Designing a small protein to bind HypA

An exposed β-strand poses a double chemical problem: a partner must match its backbone hydrogen bonds while accommodating both oily and charged side chains. The target here, the hydrogenase maturation factor HypA from Caldimicrobium, offers such a strand, with helices and loops nearby. All structures and effects on binding below are computational judgments from modelled interfaces, not measurements.

Target: MHEYSLFLSLLKIIEDQLKPFKNPRVSKAVLLIGEFSGIDLEYLKEVIKNFKRGTPLDRAEIIFEEEPLKVRCFSCGREGEPQENKALCPFCGSFEVKIIGGLDLILKTLEIEDEEGFSN

Starting binder: QNITEISDGRYRIDVGFRYRNPEALARFVGRFLEQVEESDNPRAGLGSIRHTEELVEEILRRLEEEGDEELAEVYERLLEYLERIRELIREVQ

Modelled complex:
């Protein structure tokens, strides 16, 4: 049920973003799914499909993008995508790295239609 | 600031909300610790150990605020282990 709880959290965030609008309709939402986020993408898609009716996402196109694990190396200073799902520098092989991407699910953007506009 | 009008009656909101899954991160930390323990040169991992401690500390604070005592206890143990490994590495010349 982790994906359902995540969906509810996303809905709350979306509802907060819609507050300035008078009669908004979400037309598009872009989700970025990190390789190491632990999110089961197929399950999340199913949860959204089954539960979006009657929510702000009811008629929205939902775009799922994937983000690979990305590291910055403390040894050589370069950034890259590790090979073979190991958190190692792809250039020098050091495990002394900082993770700079691929750990999260991110709600990147929403597209909204509202002919009545929004309040500042 | 985060709202841009694309065309008449259409808007884009740059949201940027991030969700970091505590169970997935704990598994990642477990893998990282195995790599450090198997390394011939664990001193090379001190920066990564510190970075990992920061990730664990951030999630621990979130879990405590949310009242998730079971996962918070897991994270407390992860943090203690990371700190102990870092200290042991520093003691070795």

The 93-residue binder begins with its second and third strands paired along target L105 to I112. Each round makes replacements in the binder and compares the result with the incumbent, the best design so far.

Round 1. What do Y11I and F32D do? Binder Y11 rests against target F21 and F118, while binder F32 grazes target F95.

Prediction: The modelled interaction gets weaker, and the starting design stays. Binder I11 keeps its backbone bond to target I112 but loses target F118, and binder D32 only brushes target A87. Placing a charge near nonpolar surface may be costly, though the two effects cannot be separated.

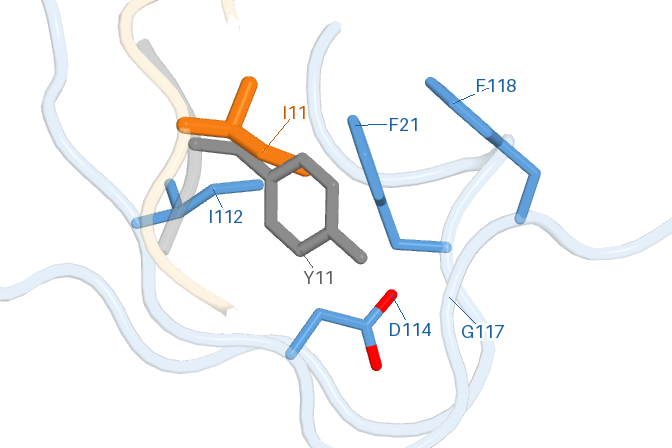
Y11I near target F21, I112 and F118, with the old side chain gray, the new one orange and target residues blue. Here and below, any dashes link polar atoms that lie close in one sampled model; the description keeps to bonds found in a majority of the models.

Round 2. How do R20H and G47L fare? Binder R20 lies against target L103 and forms a salt bridge with target D104. The backbone of binder G47 hydrogen-bonds to target E96.

Prediction: The pair is computed to be unfavorable and is dropped. Binder H20 makes only a hydrogen bond to target D104, and binder L47 meets target F74 instead of E96. Shorter and mostly neutral, histidine is probably a poor substitute for arginine here.

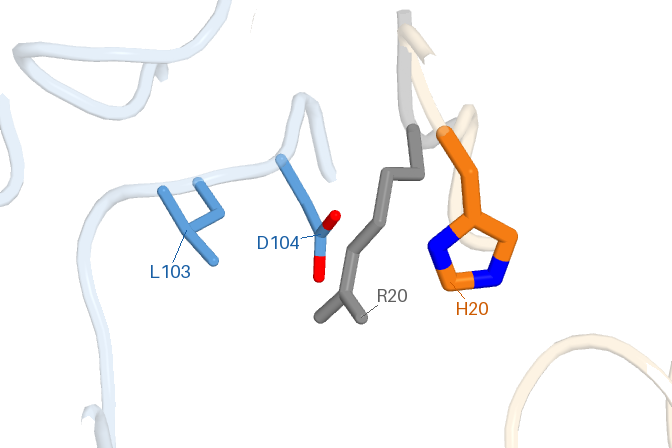
R20H beside target L103 and D104.

Round 3. What follows from R10Y and R18I? Both binder arginines form salt bridges, R10 with target E111 and R18 with target D104. R18 also touches target I106.

Prediction: The incumbent stays, as modelled binding weakens. Binder Y10 leans on target E113 and binder I18 on target D104 and I106. Both salt bridges are gone, and neutral contact apparently does not compensate.

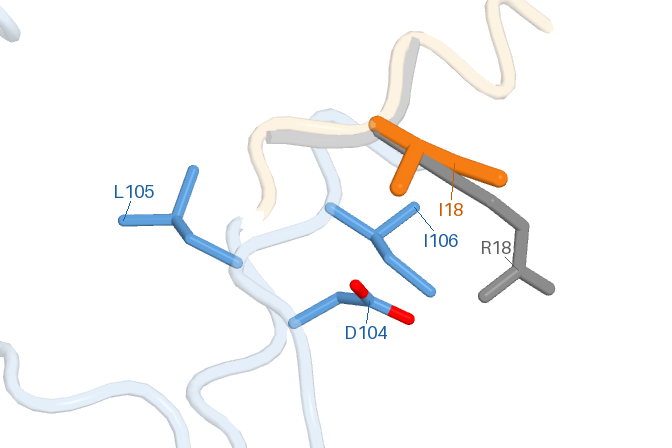
R18I alongside target D104, L105 and I106.

Round 4. What about R12S and N21E? Binder R12 contacts target T109, and binder N21 hydrogen-bonds to the backbone of target S37.

Prediction: These replacements are computed to be unfavorable and are not kept. Binder S12 hardly reaches target L110. Binder E21 hydrogen-bonds to target H2 and touches target G38, but gives up target S37. Either lost contact could contribute.

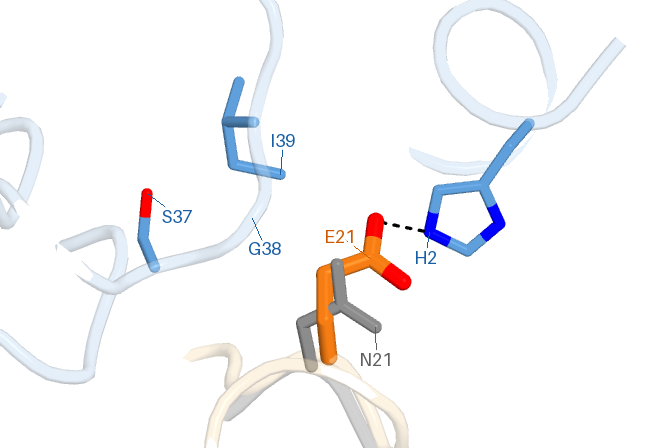
N21E near target H2, S37 and G38.

Round 5. What happens with G9F, Y11M, R12I and E23A? Binder G9 and Y11 make backbone bonds to target D114 and I112, with Y11 also against target F21 and F118. Binder R12 touches target T109, and binder E23 hydrogen-bonds to target H2.

Prediction: The modelled interaction gets far weaker, and the variant is discarded. It has no reliable placement, so its contacts cannot be read. Glycine permits turn shapes that phenylalanine resists, making G9F one suspect.

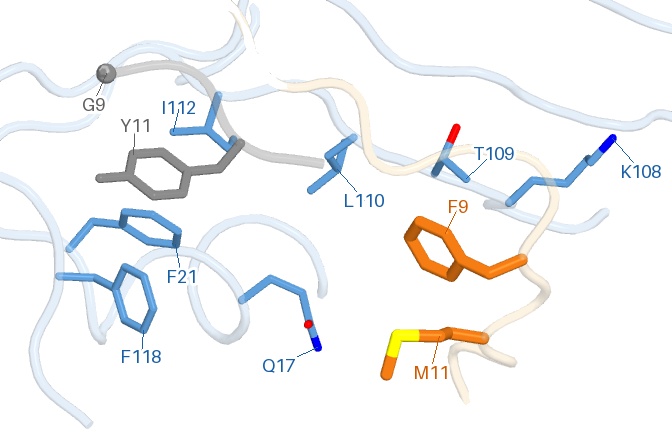
Y11M and G9F, with the variant laid onto the earlier design's pose, near target F21, I112 and F118.

Round 6. How does the binder respond to V15I and R20H? Binder V15 sits among target Q17, L107, T109 and L110, and binder R20 contacts target L103 and D104.

Prediction: Computed binding is weaker, so nothing is carried forward. Binder I15 retains its neighbors except target T109, while binder H20 again trades the salt bridge for a hydrogen bond. The repeated result points toward R20H without clearing V15I.

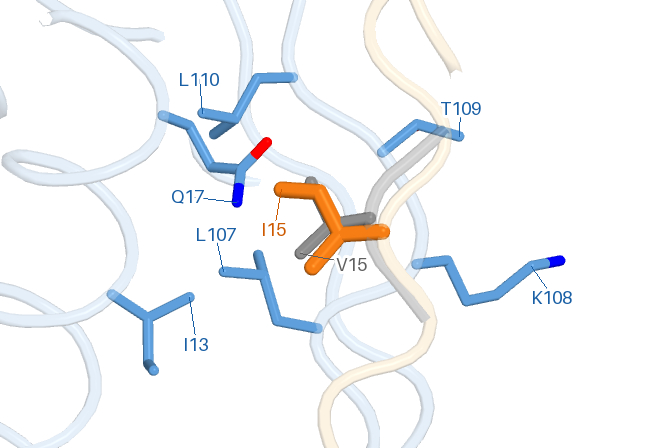
V15I among target Q17, L107, T109 and L110.

Round 7. What comes of F17M and N21S? Binder F17 meets target L10, I13 and L107, and binder N21 bonds to the backbone of target S37.

Prediction: The change is computed to be unfavorable, leaving the incumbent in place. Binder M17 keeps its backbone pairing, but its side chain reaches only target I13. Binder S21 just skims target S37. Reduced nonpolar coverage and the missing hydrogen bond are both plausible causes.

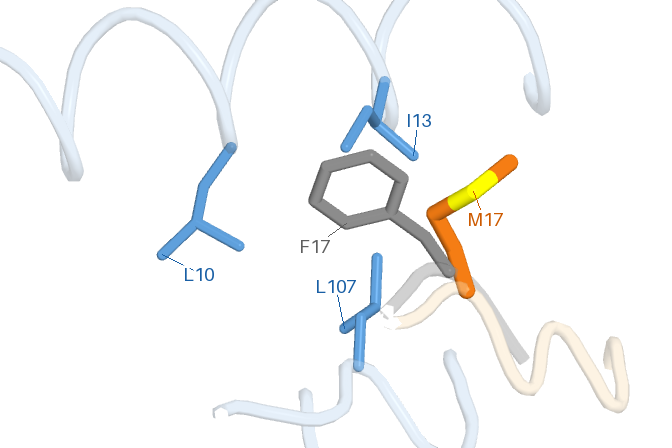
F17M facing target L10, I13 and L107.

Round 8. What do R10K and Y11Q bring? Binder R10 pairs with target E111, and binder Y11 lies against target F21 and F118.

Prediction: The modelled interaction is essentially unchanged, and the incumbent stays. Binder K10 forms a salt bridge with target E113 instead. Binder Q11 loses the ring contacts but preserves the backbone bond to target I112. The ring thus seems dispensable, so its loss alone is unlikely to explain round 1.

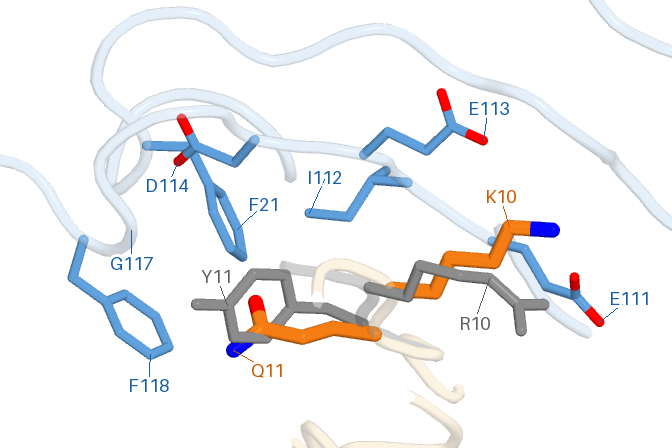
Y11Q and R10K near target F21, E111, I112, E113 and F118.

Round 9. How do I6L and Y19Q work out? Binder I6 touches target E111. Binder Y19 nestles against target L6 and I39 and pairs its backbone with target L105.

Prediction: The modelled interaction weakens, and the pair is set aside. Binder L6 still touches target E111, whereas binder Q19 keeps only its backbone bond. A polar amide probably covers this oily patch less well than a ring.

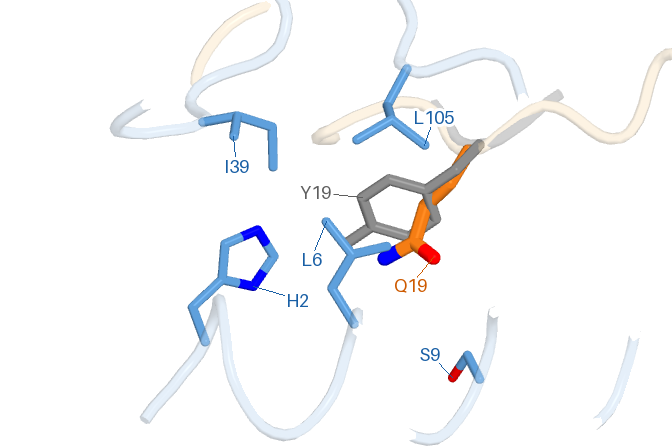
Y19Q near target L6, I39 and L105.

Round 10. What is the effect of S48G and H51I? Binder S48 touches target E96 and hydrogen-bonds to the backbone of target F95 and V97. Binder H51 contacts target K98 and bonds to the backbone of target I99.

Prediction: The pair is computed to be favorable and becomes the incumbent. Binder G48 has no lasting target contact, and binder I51 only grazes target V97. These contacts do not explain the gain. Shedding polar groups may let the binder's second helix settle more comfortably beside a partly nonpolar strand.

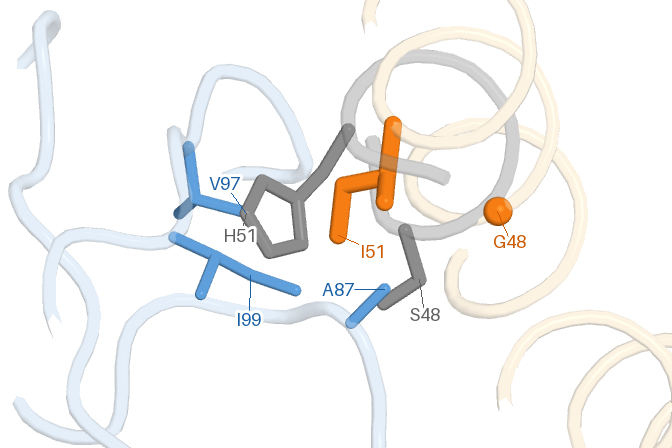
H51I and S48G, with the old binder laid onto the new pose, near target A87, V97 and I99.

Round 11. What results from N21Y and R50E? In the new incumbent, binder N21 touches and hydrogen-bonds to target H2, while binder R50 has no consistent partner.

Prediction: The computed effect is strongly unfavorable, and both are dropped. Binder Y21 bonds to the backbone of target H2, binder Y19 loses that histidine, and binder E50 makes no lasting contact. The bulky ring may disturb its neighbor, or the charge reversal may be costly near target E96.

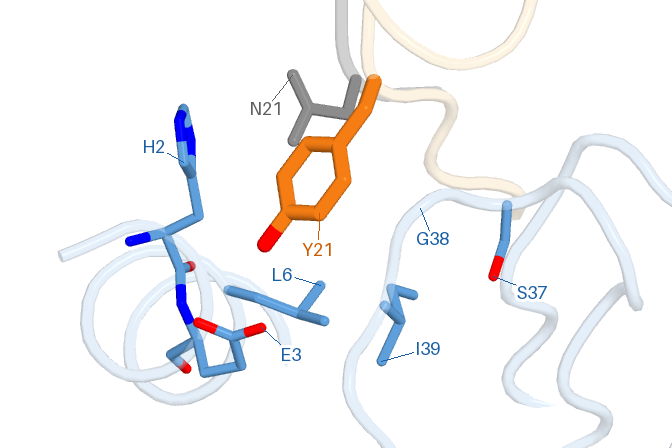
N21Y near target H2, E3, L6 and S37.

Round 12. What do D14E, Y19F, F28V and A44Q do together? Binder D14 brushes target K108 and T109. Binder Y19 hydrogen-bonds to target H2 and touches target L6, I39 and L105. Binder F28 meets target L69, I99 and L103, and binder A44 has no regular contact.

Prediction: The modelled interaction gets stronger, and all four join the incumbent. Binder F19 now lies against target L6, S9, L10, I13 and L105; without a hydroxyl, the ring may settle better into this largely nonpolar site. Binder V28 meets target F36 and L103, while binder F32 gains target I99. Binder Q44 reaches target K86 and L88, and binder E14 remains peripheral. No single replacement can claim the credit.

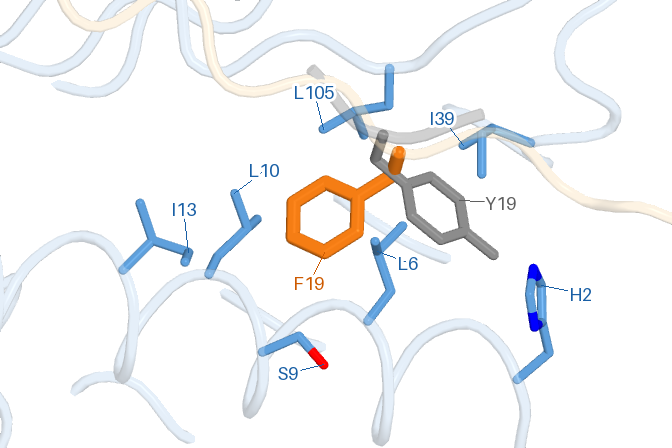
Y19F among target L6, S9, L10, I13 and L105.

Round 13. How do R27N and Q35N fare? Binder R27 has no regular target contact. Binder Q35 touches target K86 and hydrogen-bonds to the backbone of target N85 and A87.

Prediction: Modelled binding falls sharply, so the incumbent stands. Binder N27 also lacks a partner, while binder N35 loses the hydrogen bonds and scarcely meets target K86. Asparagine carries the same amide one carbon shorter, suggesting that reach matters here.

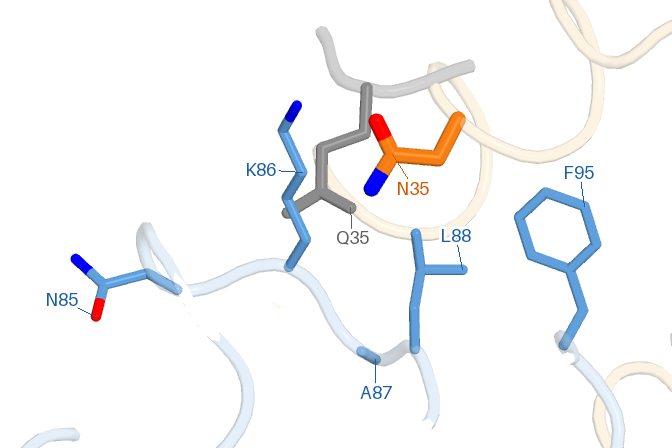
Q35N beside target N85, K86 and A87.

Round 14. What follows from F17Y, F19V, Q35R and E54S? Binder F17 touches target I13, and binder F19 covers the patch around target L6 and L10. Binder Q35 bonds to target N85 and A87, and binder E54 forms a salt bridge with target K98.

Prediction: The set is computed to be very unfavorable and is discarded. Binder Y17 keeps its contacts, but binder V19 reaches only target L6 and L105, and binder R35 and S54 disengage. Losses in several places probably add up.

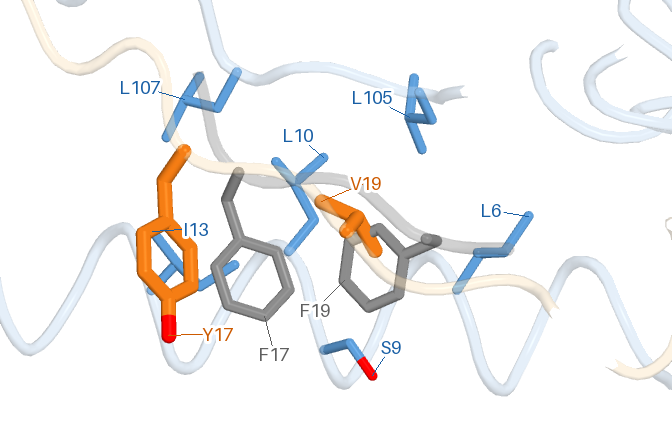
F19V and F17Y near target L6, L10, I13, L105 and L107.

Round 15. What about R18M, Q35D, Q44E and L55V? Binder R18 touches target I106 and pairs with target D104. Binder Q35 and Q44 engage the target loop from N85 to L88, and binder L55 grazes target L103.

Prediction: The modelled interaction gets much weaker, and none is retained. Binder M18 stays in contact without the salt bridge, while binder D35 and E44 let go of the loop. Binder V55 gains target F36, I99 and L103, which apparently cannot offset the polar losses.

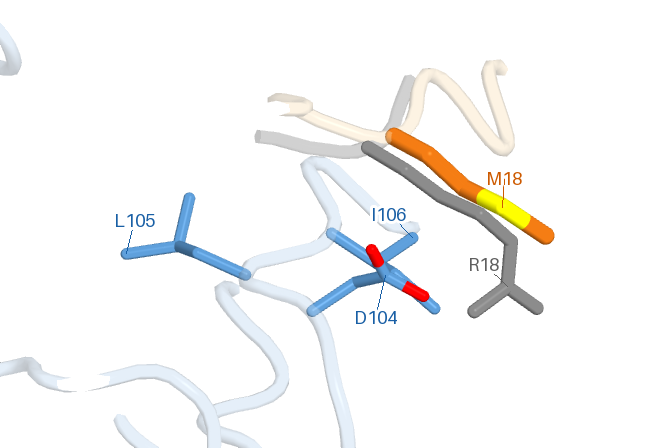
R18M alongside target D104, L105 and I106.

Round 16. What happens with I3V, Q35T, G47L and R50W? Binder I3 rests on target F21, and binder Q35 bonds to target N85 and A87. Binder G47 skims target A87 and F95, and binder R50 touches target E96.

Prediction: The incumbent remains, because this combination is computed to be highly unfavorable. Binder V3 hardly reaches target F21, binder L47 meets target F74, and binder W50 loses contact. Binder T35 touches target L88 and F95 but lacks glutamine's hydrogen bonds, again a likely contributor.

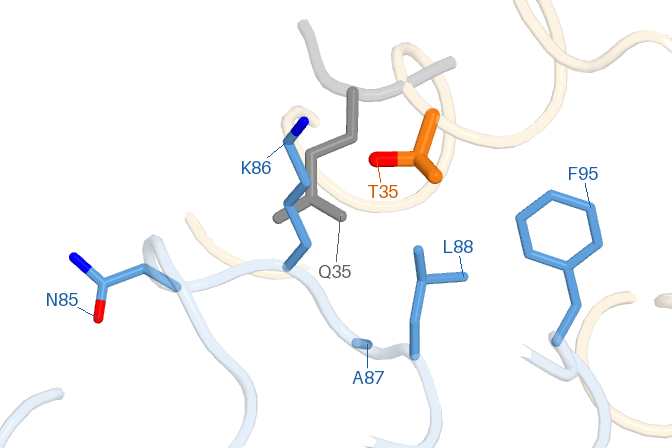
Q35T near target N85, A87, L88 and F95.

Round 17. What do N41Q and L55M do? Binder N41 lightly touches target L88, as binder L55 does target L103.

Prediction: Modelled binding weakens, and the pair is dropped. Binder Q41 loses contact and binder M55 remains marginal. Elsewhere, binder R31, F32 and Q44 lose target F36, I99 and K86, respectively. The helices may have shifted, but the local contacts do not show why.

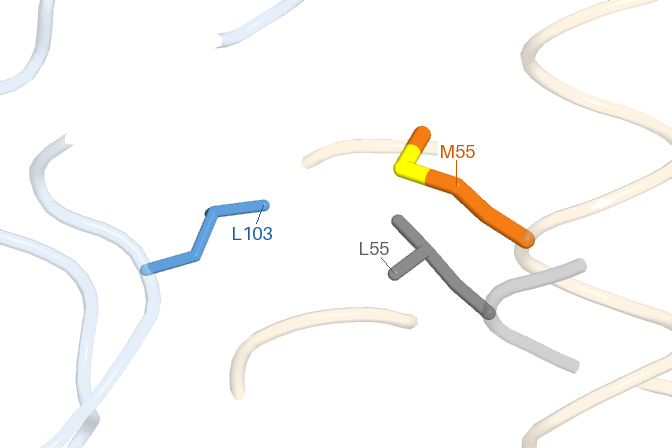
L55M, with the old binder laid onto the new pose, beside target L103.

The overall best is the round 12 design, carrying D14E, Y19F, F28V, A44Q, S48G and H51I. Its modelled interaction is far stronger than the starting design's, and its interface is predicted with confidence.

Final binder: QNITEISDGRYRIEVGFRFRNPEALARVVGRFLEQVEESDNPRQGLGGIRITEELVEEILRRLEEEGDEELAEVYERLLEYLERIRELIREVQ

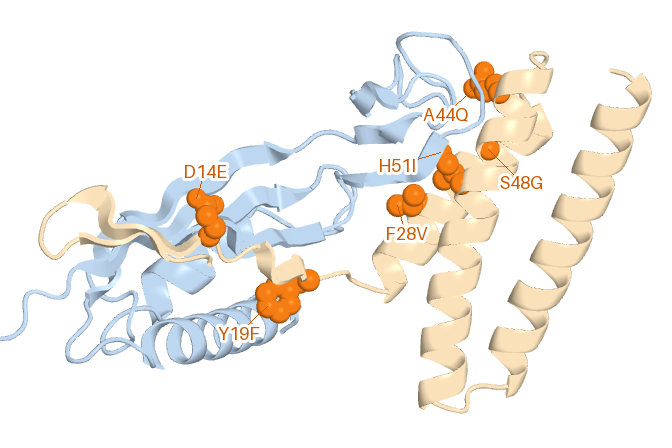
The final complex, with the target pale blue, the binder pale orange and side chains that differ from the start as orange spheres.

What does HypA want from a binder? Because replacements came in groups, each preference is an inference. The predictions favor backbone pairing along target L105 to D114, supported by nonpolar binder I13, V15 and F17 and by phenylalanine at binder position 19, facing target L6, L10 and I13. They favor positive side chains beside this strand: binder R18 and R20 for target D104, and arginine or lysine at binder position 10 for target E111 or E113.

Away from the paired strands, they favor binder N21 near target H2 and binder Q35, whose amide reaches the backbone of target N85 and A87. The best model also sets nonpolar binder V28, F32 and I51 against the surface around target F36, V97, I99 and L103, with a small G48, Q44 beside target K86, and E54 paired with target K98. The predictions argue against shrinking the ring at binder position 19, neutralizing the arginines facing target D104, putting leucine at binder position 47, or replacing binder Q35, since every variant that changed it has much weaker modelled binding.